# Changing a minibinder against a gamma-butyrobetaine hydroxylase-like domain

Our target is a gamma-butyrobetaine hydroxylase-like N-terminal domain-containing protein from Magnetococcales: MKLDQTRFGSAHLPTEIRQISAEKVLEITWENGLKSRYSMEALRVFCPCAECRGHTPDQKKLIDGKLDVTLKMIEPVGHYAVRLGFSDDHDSGIYDWEMLFDLDENMETYWKGYEAELQQAGKRRRPSVFAIKVV

Our starting minibinder has 76 residues: QPPDLRIKFEPDPDSGRPVSVLYRLGLTEATARRVAARIRRRKPDADIEVIVRPGEGVAYFLFDQSLVADVFREAQ

Co-folded model of the target and the binder:
């Protein structure tokens, strides 16, 4: 019996993945029975690709305006990750299982940091909208 | 809300195989069988089945985990 490469390379393995577009959520059930729910926005914001993350932490791009983004595509990469394609046509991020588990485990901290970065930059989660004249 | 895509990696209780299940909202039997045929054309020994359950109105795939990428690619 050969070991699954996913088991060999990851301490946390999924047993089920559910895309729930009506809620803009990706849900992962892990072998230990825990469930992780990710907003599609959070997955887009924390995309690990070179363009979004850069080569060093100080090169990380601040992703804004993605409140309404949805997943268009989920593509497995070997047995250790998925590539995610989004409705804004961004599709270069490869999310391995350990990254996804860490993201869920630490989401509160990562999200607070993201919101602070948006505020300091004068940016918003909401896409740009037409100005509505207020009388 | 029901999922528009669901994949399970648990062993199939009826066959005892370590297989994956892919369910996709709106997948018809005809489309599922065409997908399976395309996969078998490329991989003649592919362990993939199309399941249609009475009363559900949709099809899904039961397949060996080695086929996960093929099924994702063809069924989306």
């Amino acid at each position: 019996m050969k070991l699954d490469q996913t088991r060999f390379g990851s301490a946390h393995l999924p047993t089920e993945i559910r895309q729930i577009s009506a809620e803009k959520v990706l849900e992962i059930t892990w072998e230990n029975g825990l469930k992780s729910r990710y907003s599609m926005e959070a997955l887009r914001v924390f995309c690990p690709c070179a363009e979004c993350r850069g080569h060093t932490p100080d090169q990380k791009k601040l992703i804004d305006g993605k409140l309404d983004v949805t997943l268009k595509m989920i593509e497995p990469v070997g047995h250790y990750a998925v590539r995610l394609g989004f409705s804004d046509d961004h599709d270069s991020g490869i999310y391995d299982w350990e990254m996804l588990f860490d993201l869920d485990e630490n989401m509160e901290t990562y999200w607070k940091g993201y919101e602070a970065e948006l505020q300091q930059a004068g940016k918003r989660r909401r896409p740009s909208v037409f100005a509505i004249k207020v009388v | 809300q029901p999922p528009d895509l669901r994949i399970k990696f648990e062993p199939d209780p009826d066959s005892g195989r370590p297989v994956s299940v892919l369910y996709r909202l709106g997948l018809t039997e005809a489309t599922a069988r065409r997908v399976a045929a395309r996969i078998r054309r490329r991989k003649p020994d592919a362990d993939i089945e199309v399941i249609v359950r009475p009363g559900e109105g949709v099809a899904y795939f039961l397949f060996d985990q080695s086929l996960v990428a093929d099924v994702f690619r063809e069924a989306q």

The binder's first strand pairs with target Thr15, Ile17 and Gln19, while its second helix lies against target Met73, Ile74 and Pro76. Every structure and outcome here is a computational prediction, not an assay result. Each variant is made from, and compared with, the best design so far, which we call the parent sequence.

## Q1K+E10R

Binder Gln1, at the chain's tip, contacts target Glu23, and binder Glu10 grazes target Thr15. Does Q1K+E10R favour binding or disfavour it?

The prediction disfavours it, and no reliable pose emerges. Extra positive charge is apparently not enough, even beside a glutamate.

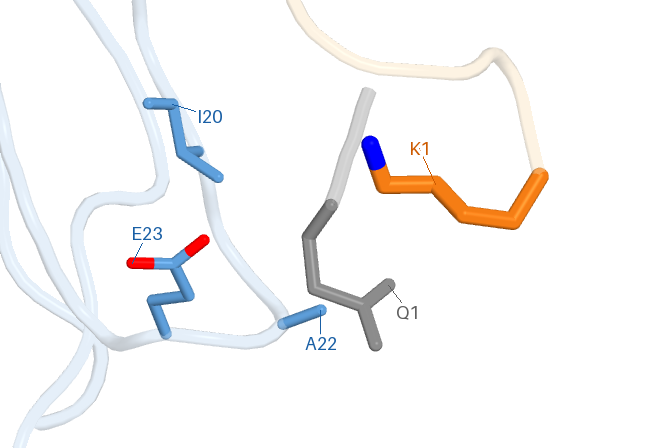
Q1K is overlaid on the parent pose, with the old side chain gray, the new one orange, and target Ile20, Ala22 and Glu23 blue. Each close-up shows one of several predicted models, with close polar atoms joined by dashes; the discussion ignores those that don't recur across predictions.

## L5N+K8Y

In the binder's first strand, Leu5 pairs its backbone with target Gln19, and Lys8 rests against target Glu16. Consider L5N+K8Y: does it raise, lower or preserve binding?

It lowers predicted binding and leaves the placement uncertain. Asparagine suits strands poorly, and tyrosine removes a charge beside a glutamate; either could matter.

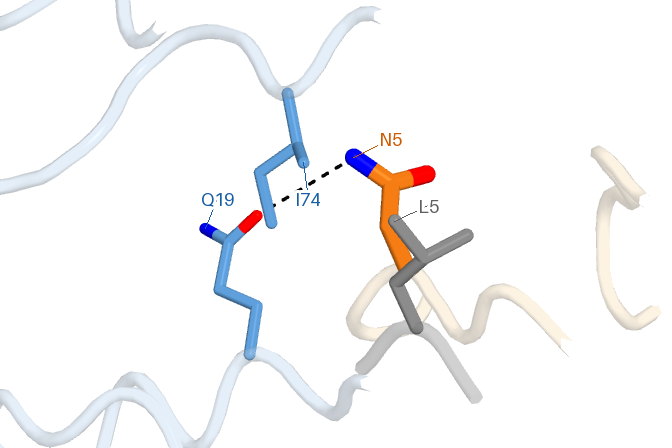
L5N is shown with target Gln19 and Ile74.

## Q65N+Q76W

Gln65, in the binder's second helix, brushes target His79. The binder's terminal Gln76 touches target Met73 and hydrogen-bonds to the backbone of target Ile74. How does Q65N+Q76W fare against the parent sequence?

It fares far worse in the model, with no dependable pose. Bulky tryptophan may disrupt that bond, though the two changes are not separated.

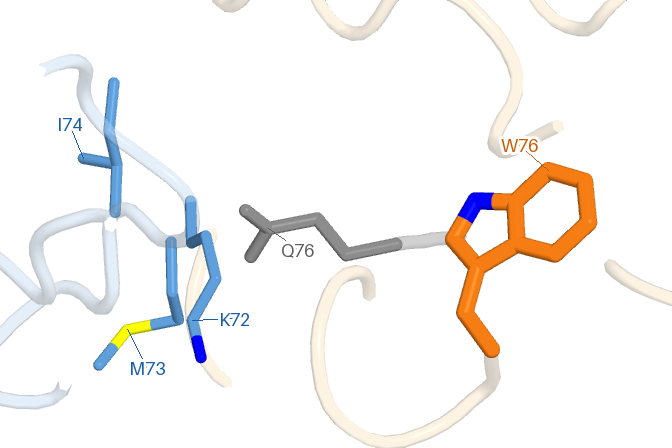
Q76W is overlaid on the parent pose beside target Lys72, Met73 and Ile74.

## F72Q

Binder Phe72, in the second helix, lies against target Ile74 and Pro76. Is F72Q harmful or helpful to the complex?

It is predicted to be very harmful, and the binder cannot be placed confidently. In this sequence, glutamine presumably fails to make up for the ring's hydrophobic packing.

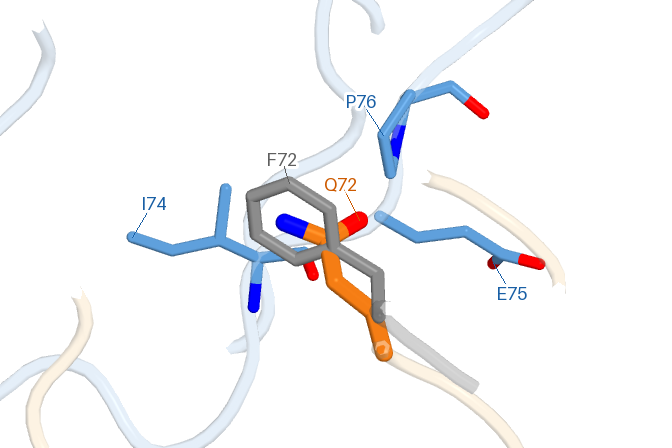
F72Q is overlaid on the parent pose beside target Ile74, Glu75 and Pro76.

## Q76F

Return to binder Gln76, which contacts target Met73 and bonds to target Ile74. What is the impact of Q76F on binding strength?

Computed strength drops sharply, with no settled pose. Both variants with an aromatic residue here lose, suggesting that this position prefers a slimmer, polar side chain.

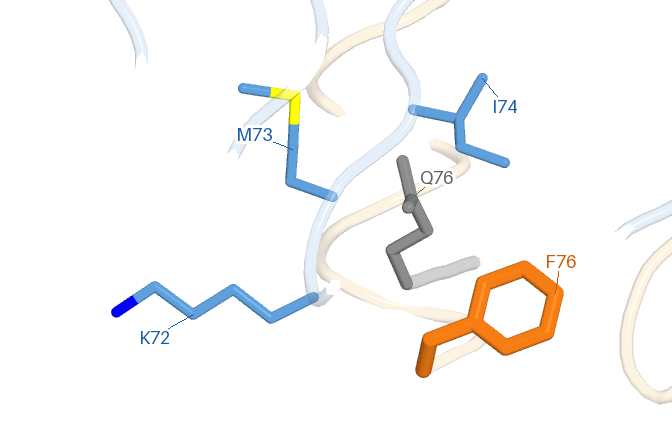
Q76F is shown with target Lys72, Met73 and Ile74.

## L5A+R6K

Binder Leu5 pairs with target Gln19, while its neighbour Arg6 forms a salt bridge with target Glu16 and leans on target Arg18. Should we worry that L5A+R6K might wreck binding?

Yes, binding is predicted to worsen greatly, and the new contacts are uncertain. Lysine keeps the charge, so arginine's shape or leucine's bulk may be what is missed.

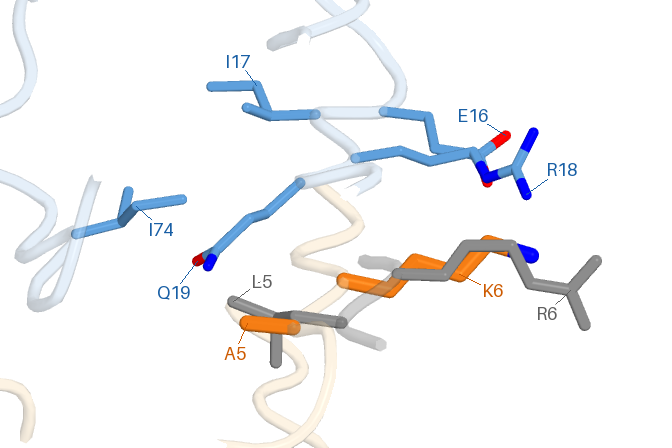
L5A+R6K is shown with target Glu16 through Gln19 and Ile74.

## K8R

Binder Lys8 sits against target Glu16. Does the conservative K8R favour binding or disfavour it?

The model disfavours it and offers no trustworthy pose. Positive charge alone seems insufficient here, but the contacts do not explain the preference for lysine.

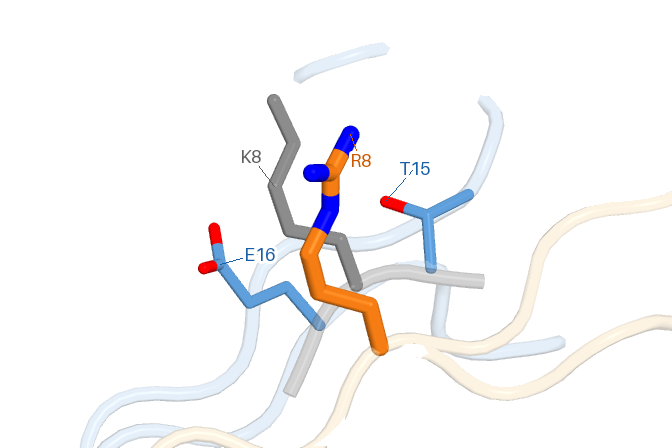
K8R is shown with target Thr15 and Glu16.

## L25A+A75L

Neither Leu25, in a binder loop, nor Ala75, in its second helix, steadily touches the target. Does L25A+A75L raise, lower or preserve binding?

It raises predicted binding greatly, and this variant becomes the parent sequence. Neither new residue makes steady target contact, yet the pose shifts. Binder Pro2 gains packing and a backbone hydrogen bond with target Ser21, and binder Asp4 meets target Ile20 while losing its backbone bond to target Gln19. Binder Gln1 and Pro3 stop packing against target Glu23 and Arg18, respectively. Repacking within the binder is a plausible cause, though neither change can be credited alone.

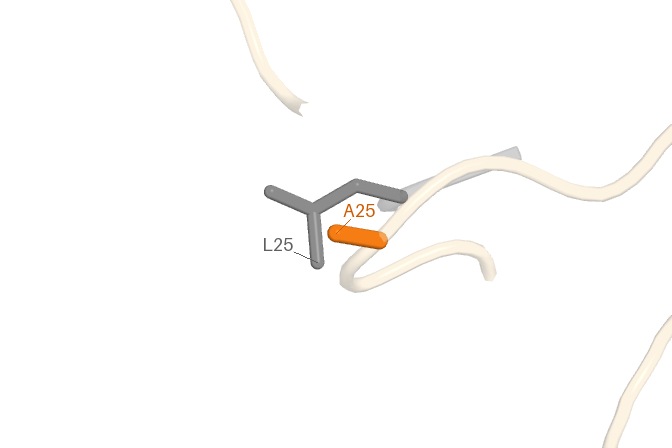
L25A is shown, with no target residue near enough to draw.

## K43F+Q65G

Lys43, in a binder loop, has no lasting target contact. Binder Gln65 now lies against target Pro76 and His79, hydrogen-bonding to target Gly78 and His79. How does K43F+Q65G fare?

It fares far worse in the prediction, without a reliable pose. Glycine cannot make those side-chain bonds and may loosen the helix; K43F could also contribute.

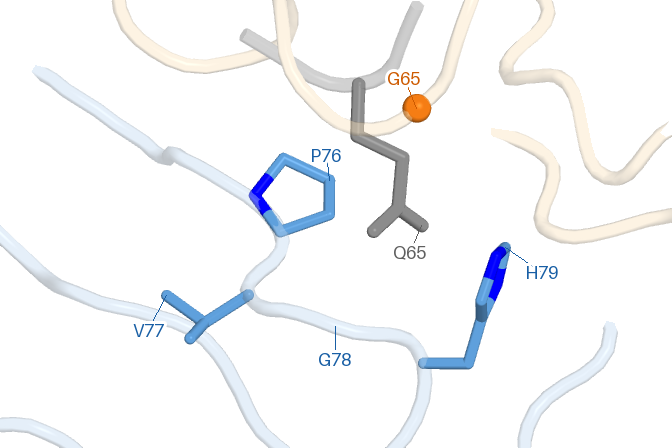
Q65G is overlaid on the parent pose beside target Pro76 through His79.

## F72I

Binder Phe72 now covers target Lys72, Met73 and Ile74. Is F72I harmful or helpful?

The model finds it very harmful. Isoleucine touches target Pro76 instead, and the pose moves. The binder's N-terminus finds new contacts, but its Pro2 leaves target Ser21 and its Ile7 leaves target Ile74. Hydrophobicity alone seems insufficient; a shorter, β-branched side chain may fit this helix poorly.

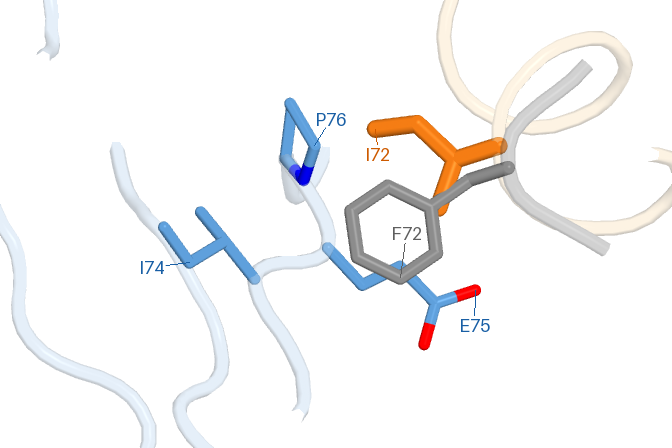
F72I is shown with target Ile74, Glu75 and Pro76, the parent binder overlaid on the new pose.

## L5D+I7H

Binder Leu5 and Ile7 pair with the backbones of target Gln19 and Ile17, and binder Ile7 also touches target Ile74. What does L5D+I7H do to binding strength?

Predicted strength falls steeply, and no clear pose remains. Although the pairing uses backbone atoms, it probably depends on hydrophobic, strand-friendly side chains for support.

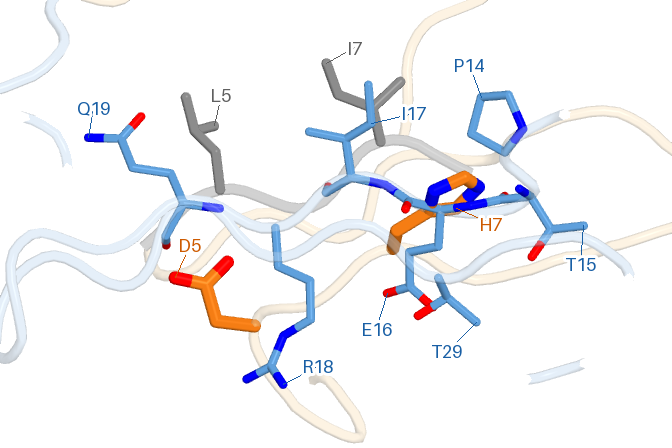
L5D+I7H is overlaid on the parent pose beside target Pro14 through Gln19 and Thr29.

## D4K+R6G

Binder Asp4, just before the first strand, touches target Ile20 and bonds to the backbone of target Ser21. Binder Arg6 bridges to target Glu16. Should D4K+R6G worry us?

Yes, modelled binding is much worse, and the placement is unresolved. Lysine cannot accept aspartate's hydrogen bond, and glycine removes the salt bridge, so both are suspects.

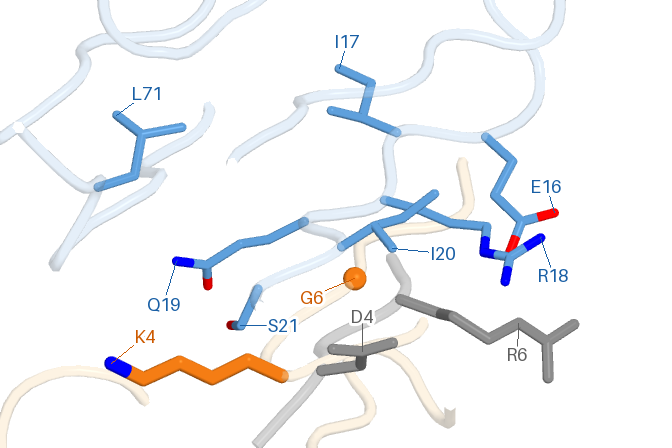
D4K+R6G is shown with target Glu16 through Ser21 and Leu71.

## F72Q on the L25A+A75L background

In this parent sequence, binder Phe72 rests on target Lys72, Met73 and Ile74. Does F72Q favour binding or disfavour it here?

The prediction strongly disfavours it, again without a dependable pose. The ring's packing apparently remains hard to replace with this change alone.

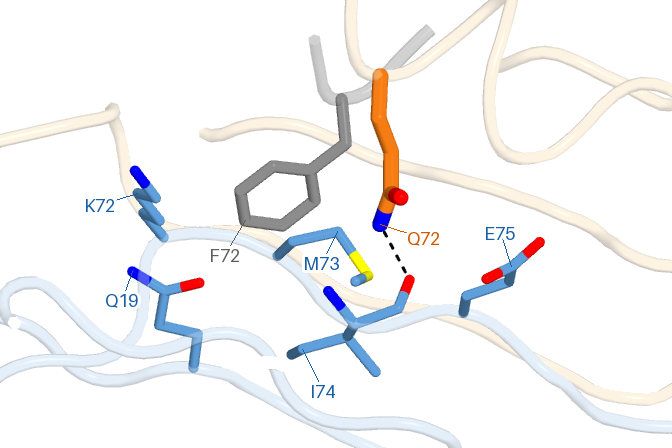
F72Q is shown with target Gln19 and Lys72 through Glu75.

## P3D+Q65V

Binder Pro3, in the opening loop, skims target Gln19 and Ser21, while binder Gln65 bonds to target Gly78 and His79. Does P3D+Q65V raise, lower or preserve binding?

It lowers computed binding greatly. Binder Asp3 has no steady partner, and binder Val65 only grazes target His79. The binder's Pro2 and Ile7 also lose target Ser21 and Ile74, respectively. Losing glutamine's hydrogen bonds is a likely cost, though replacing proline may also slacken the loop.

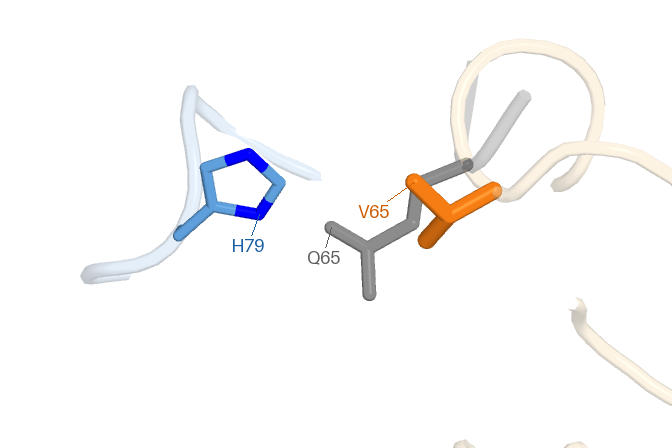
Q65V is shown with target His79, the parent binder overlaid on the new pose.

## F9L+F72I

Binder Phe9, in the first strand, nestles among target Pro14, Thr15, Ile17 and Pro76, and binder Phe72 spans target Lys72 through Ile74. How does F9L+F72I fare?

It fares far worse in the model, with no convincing pose. F72I is already damaging alone, so we cannot tell what shrinking Phe9 costs.

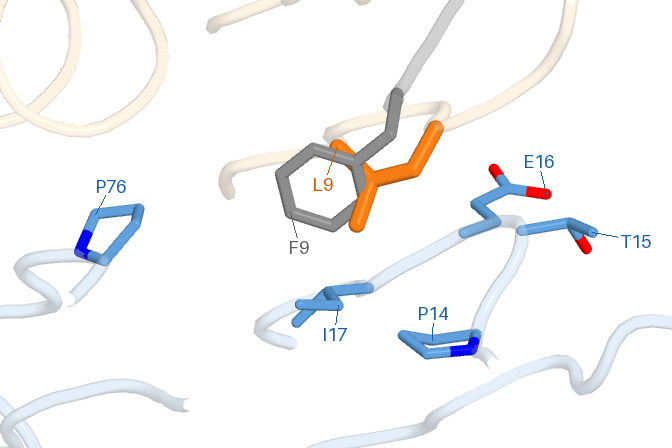
F9L is shown with target Pro14 through Ile17 and Pro76.

## D4T+I7K

Binder Asp4 contacts target Ile20 and Ser21, while binder Ile7 pairs with target Ile17 and touches target Ile74. Is D4T+I7K harmful or helpful?

It is predicted to be very harmful, leaving the pose in doubt. Lysine probably brings charge into a hydrophobic contact, and threonine may not reproduce aspartate's hydrogen bond.

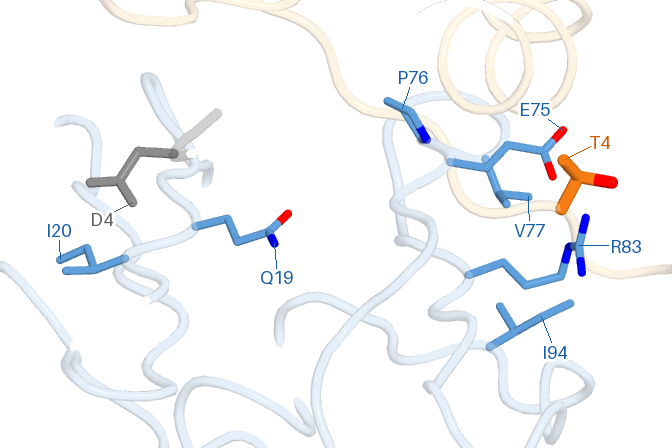
D4T is overlaid on the parent pose, with target residues including Gln19, Ile20 and Pro76.

## Y60F+F72Q

Binder Tyr60, in the fourth strand, makes no steady target contact, while binder Phe72 lies across target Lys72 through Ile74. What is the impact of Y60F+F72Q on binding strength?

Predicted strength increases greatly, and this variant becomes the parent sequence. Binder Gln72 rests against target Met73 and Ile74 and hydrogen-bonds to the latter's backbone. Binder Ala69 loses contact with target Met73, and binder Phe60 has no steady target partner.

F72Q alone loses heavily on the same parent sequence, so Y60F makes the difference between those variants. Removing the hydroxyl perhaps adjusts the fold so that glutamine can make its bond. Without a variant carrying only Y60F, we cannot say whether glutamine itself adds anything.

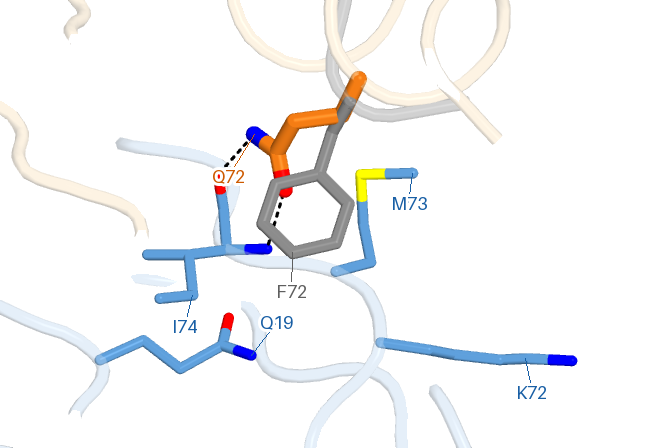
F72Q is shown with target Gln19, Lys72, Met73 and Ile74.

## F61K

Binder Phe61, also in the fourth strand, has no persistent target contact. Should we fear that F61K will spoil binding?

No, it is expected to enhance binding, and the change is kept. Binder Lys61 has no steady target partner either, so the contacts do not explain the gain.

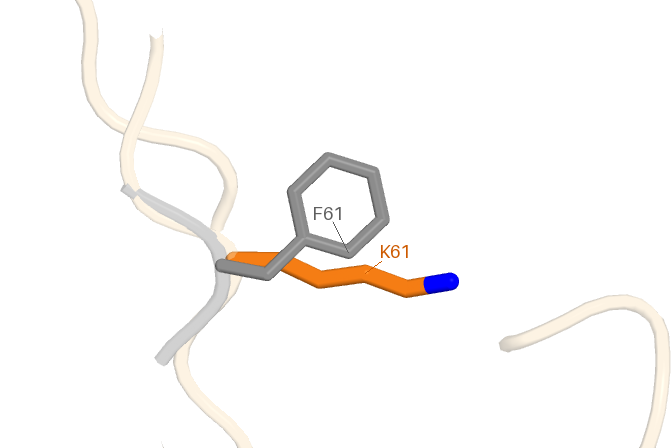
F61K is shown, with no target residue close enough to include.

## What the target asks of a binder

The best design overall carries L25A+Y60F+F61K+F72Q+A75L and is predicted to bind far better than the start, with a confidently modelled interface: QPPDLRIKFEPDPDSGRPVSVLYRAGLTEATARRVAARIRRRKPDADIEVIVRPGEGVAFKLFDQSLVADVQRELQ

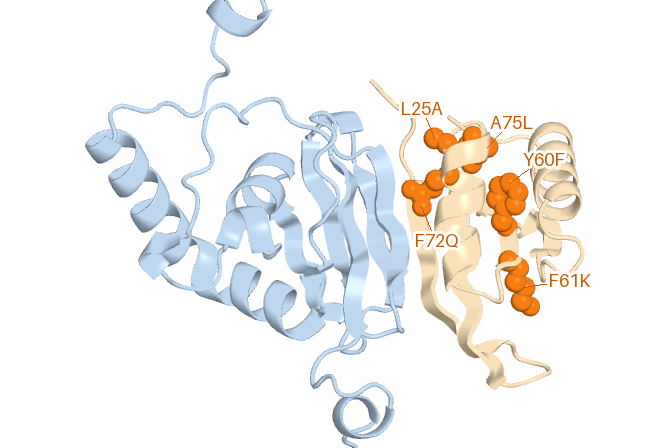
The final complex is shown with the target pale blue, the binder pale orange, and side chains that differ from the start as orange spheres.

The predictions favour a binder strand paired with target Thr15, Ile17 and Gln19. On the binder, this means hydrophobic Leu5, Ile7 and Phe9, Arg6 and Lys8 facing target Glu16, and Asp4 accepting a hydrogen bond from target Ser21. Apart from Lys8, these preferences rest on contacts and paired changes.

Along the binder's second helix and tail, the predictions favour glutamines that reach the target's backbone: Gln65 to target Gly78 and His79, Gln72 to target Ile74, and Gln76, in the final pose, to target Lys72. Binder Gln72 succeeds only alongside Phe60; with Tyr60, phenylalanine is preferred at position 72.

They argue against polar or charged residues at binder positions 5 and 7, shorter side chains at 65, isoleucine at 72 and aromatics at 76. Finally, every predicted gain includes a change with no steady target contact, so the fold behind the interface deserves as much attention as the interface itself.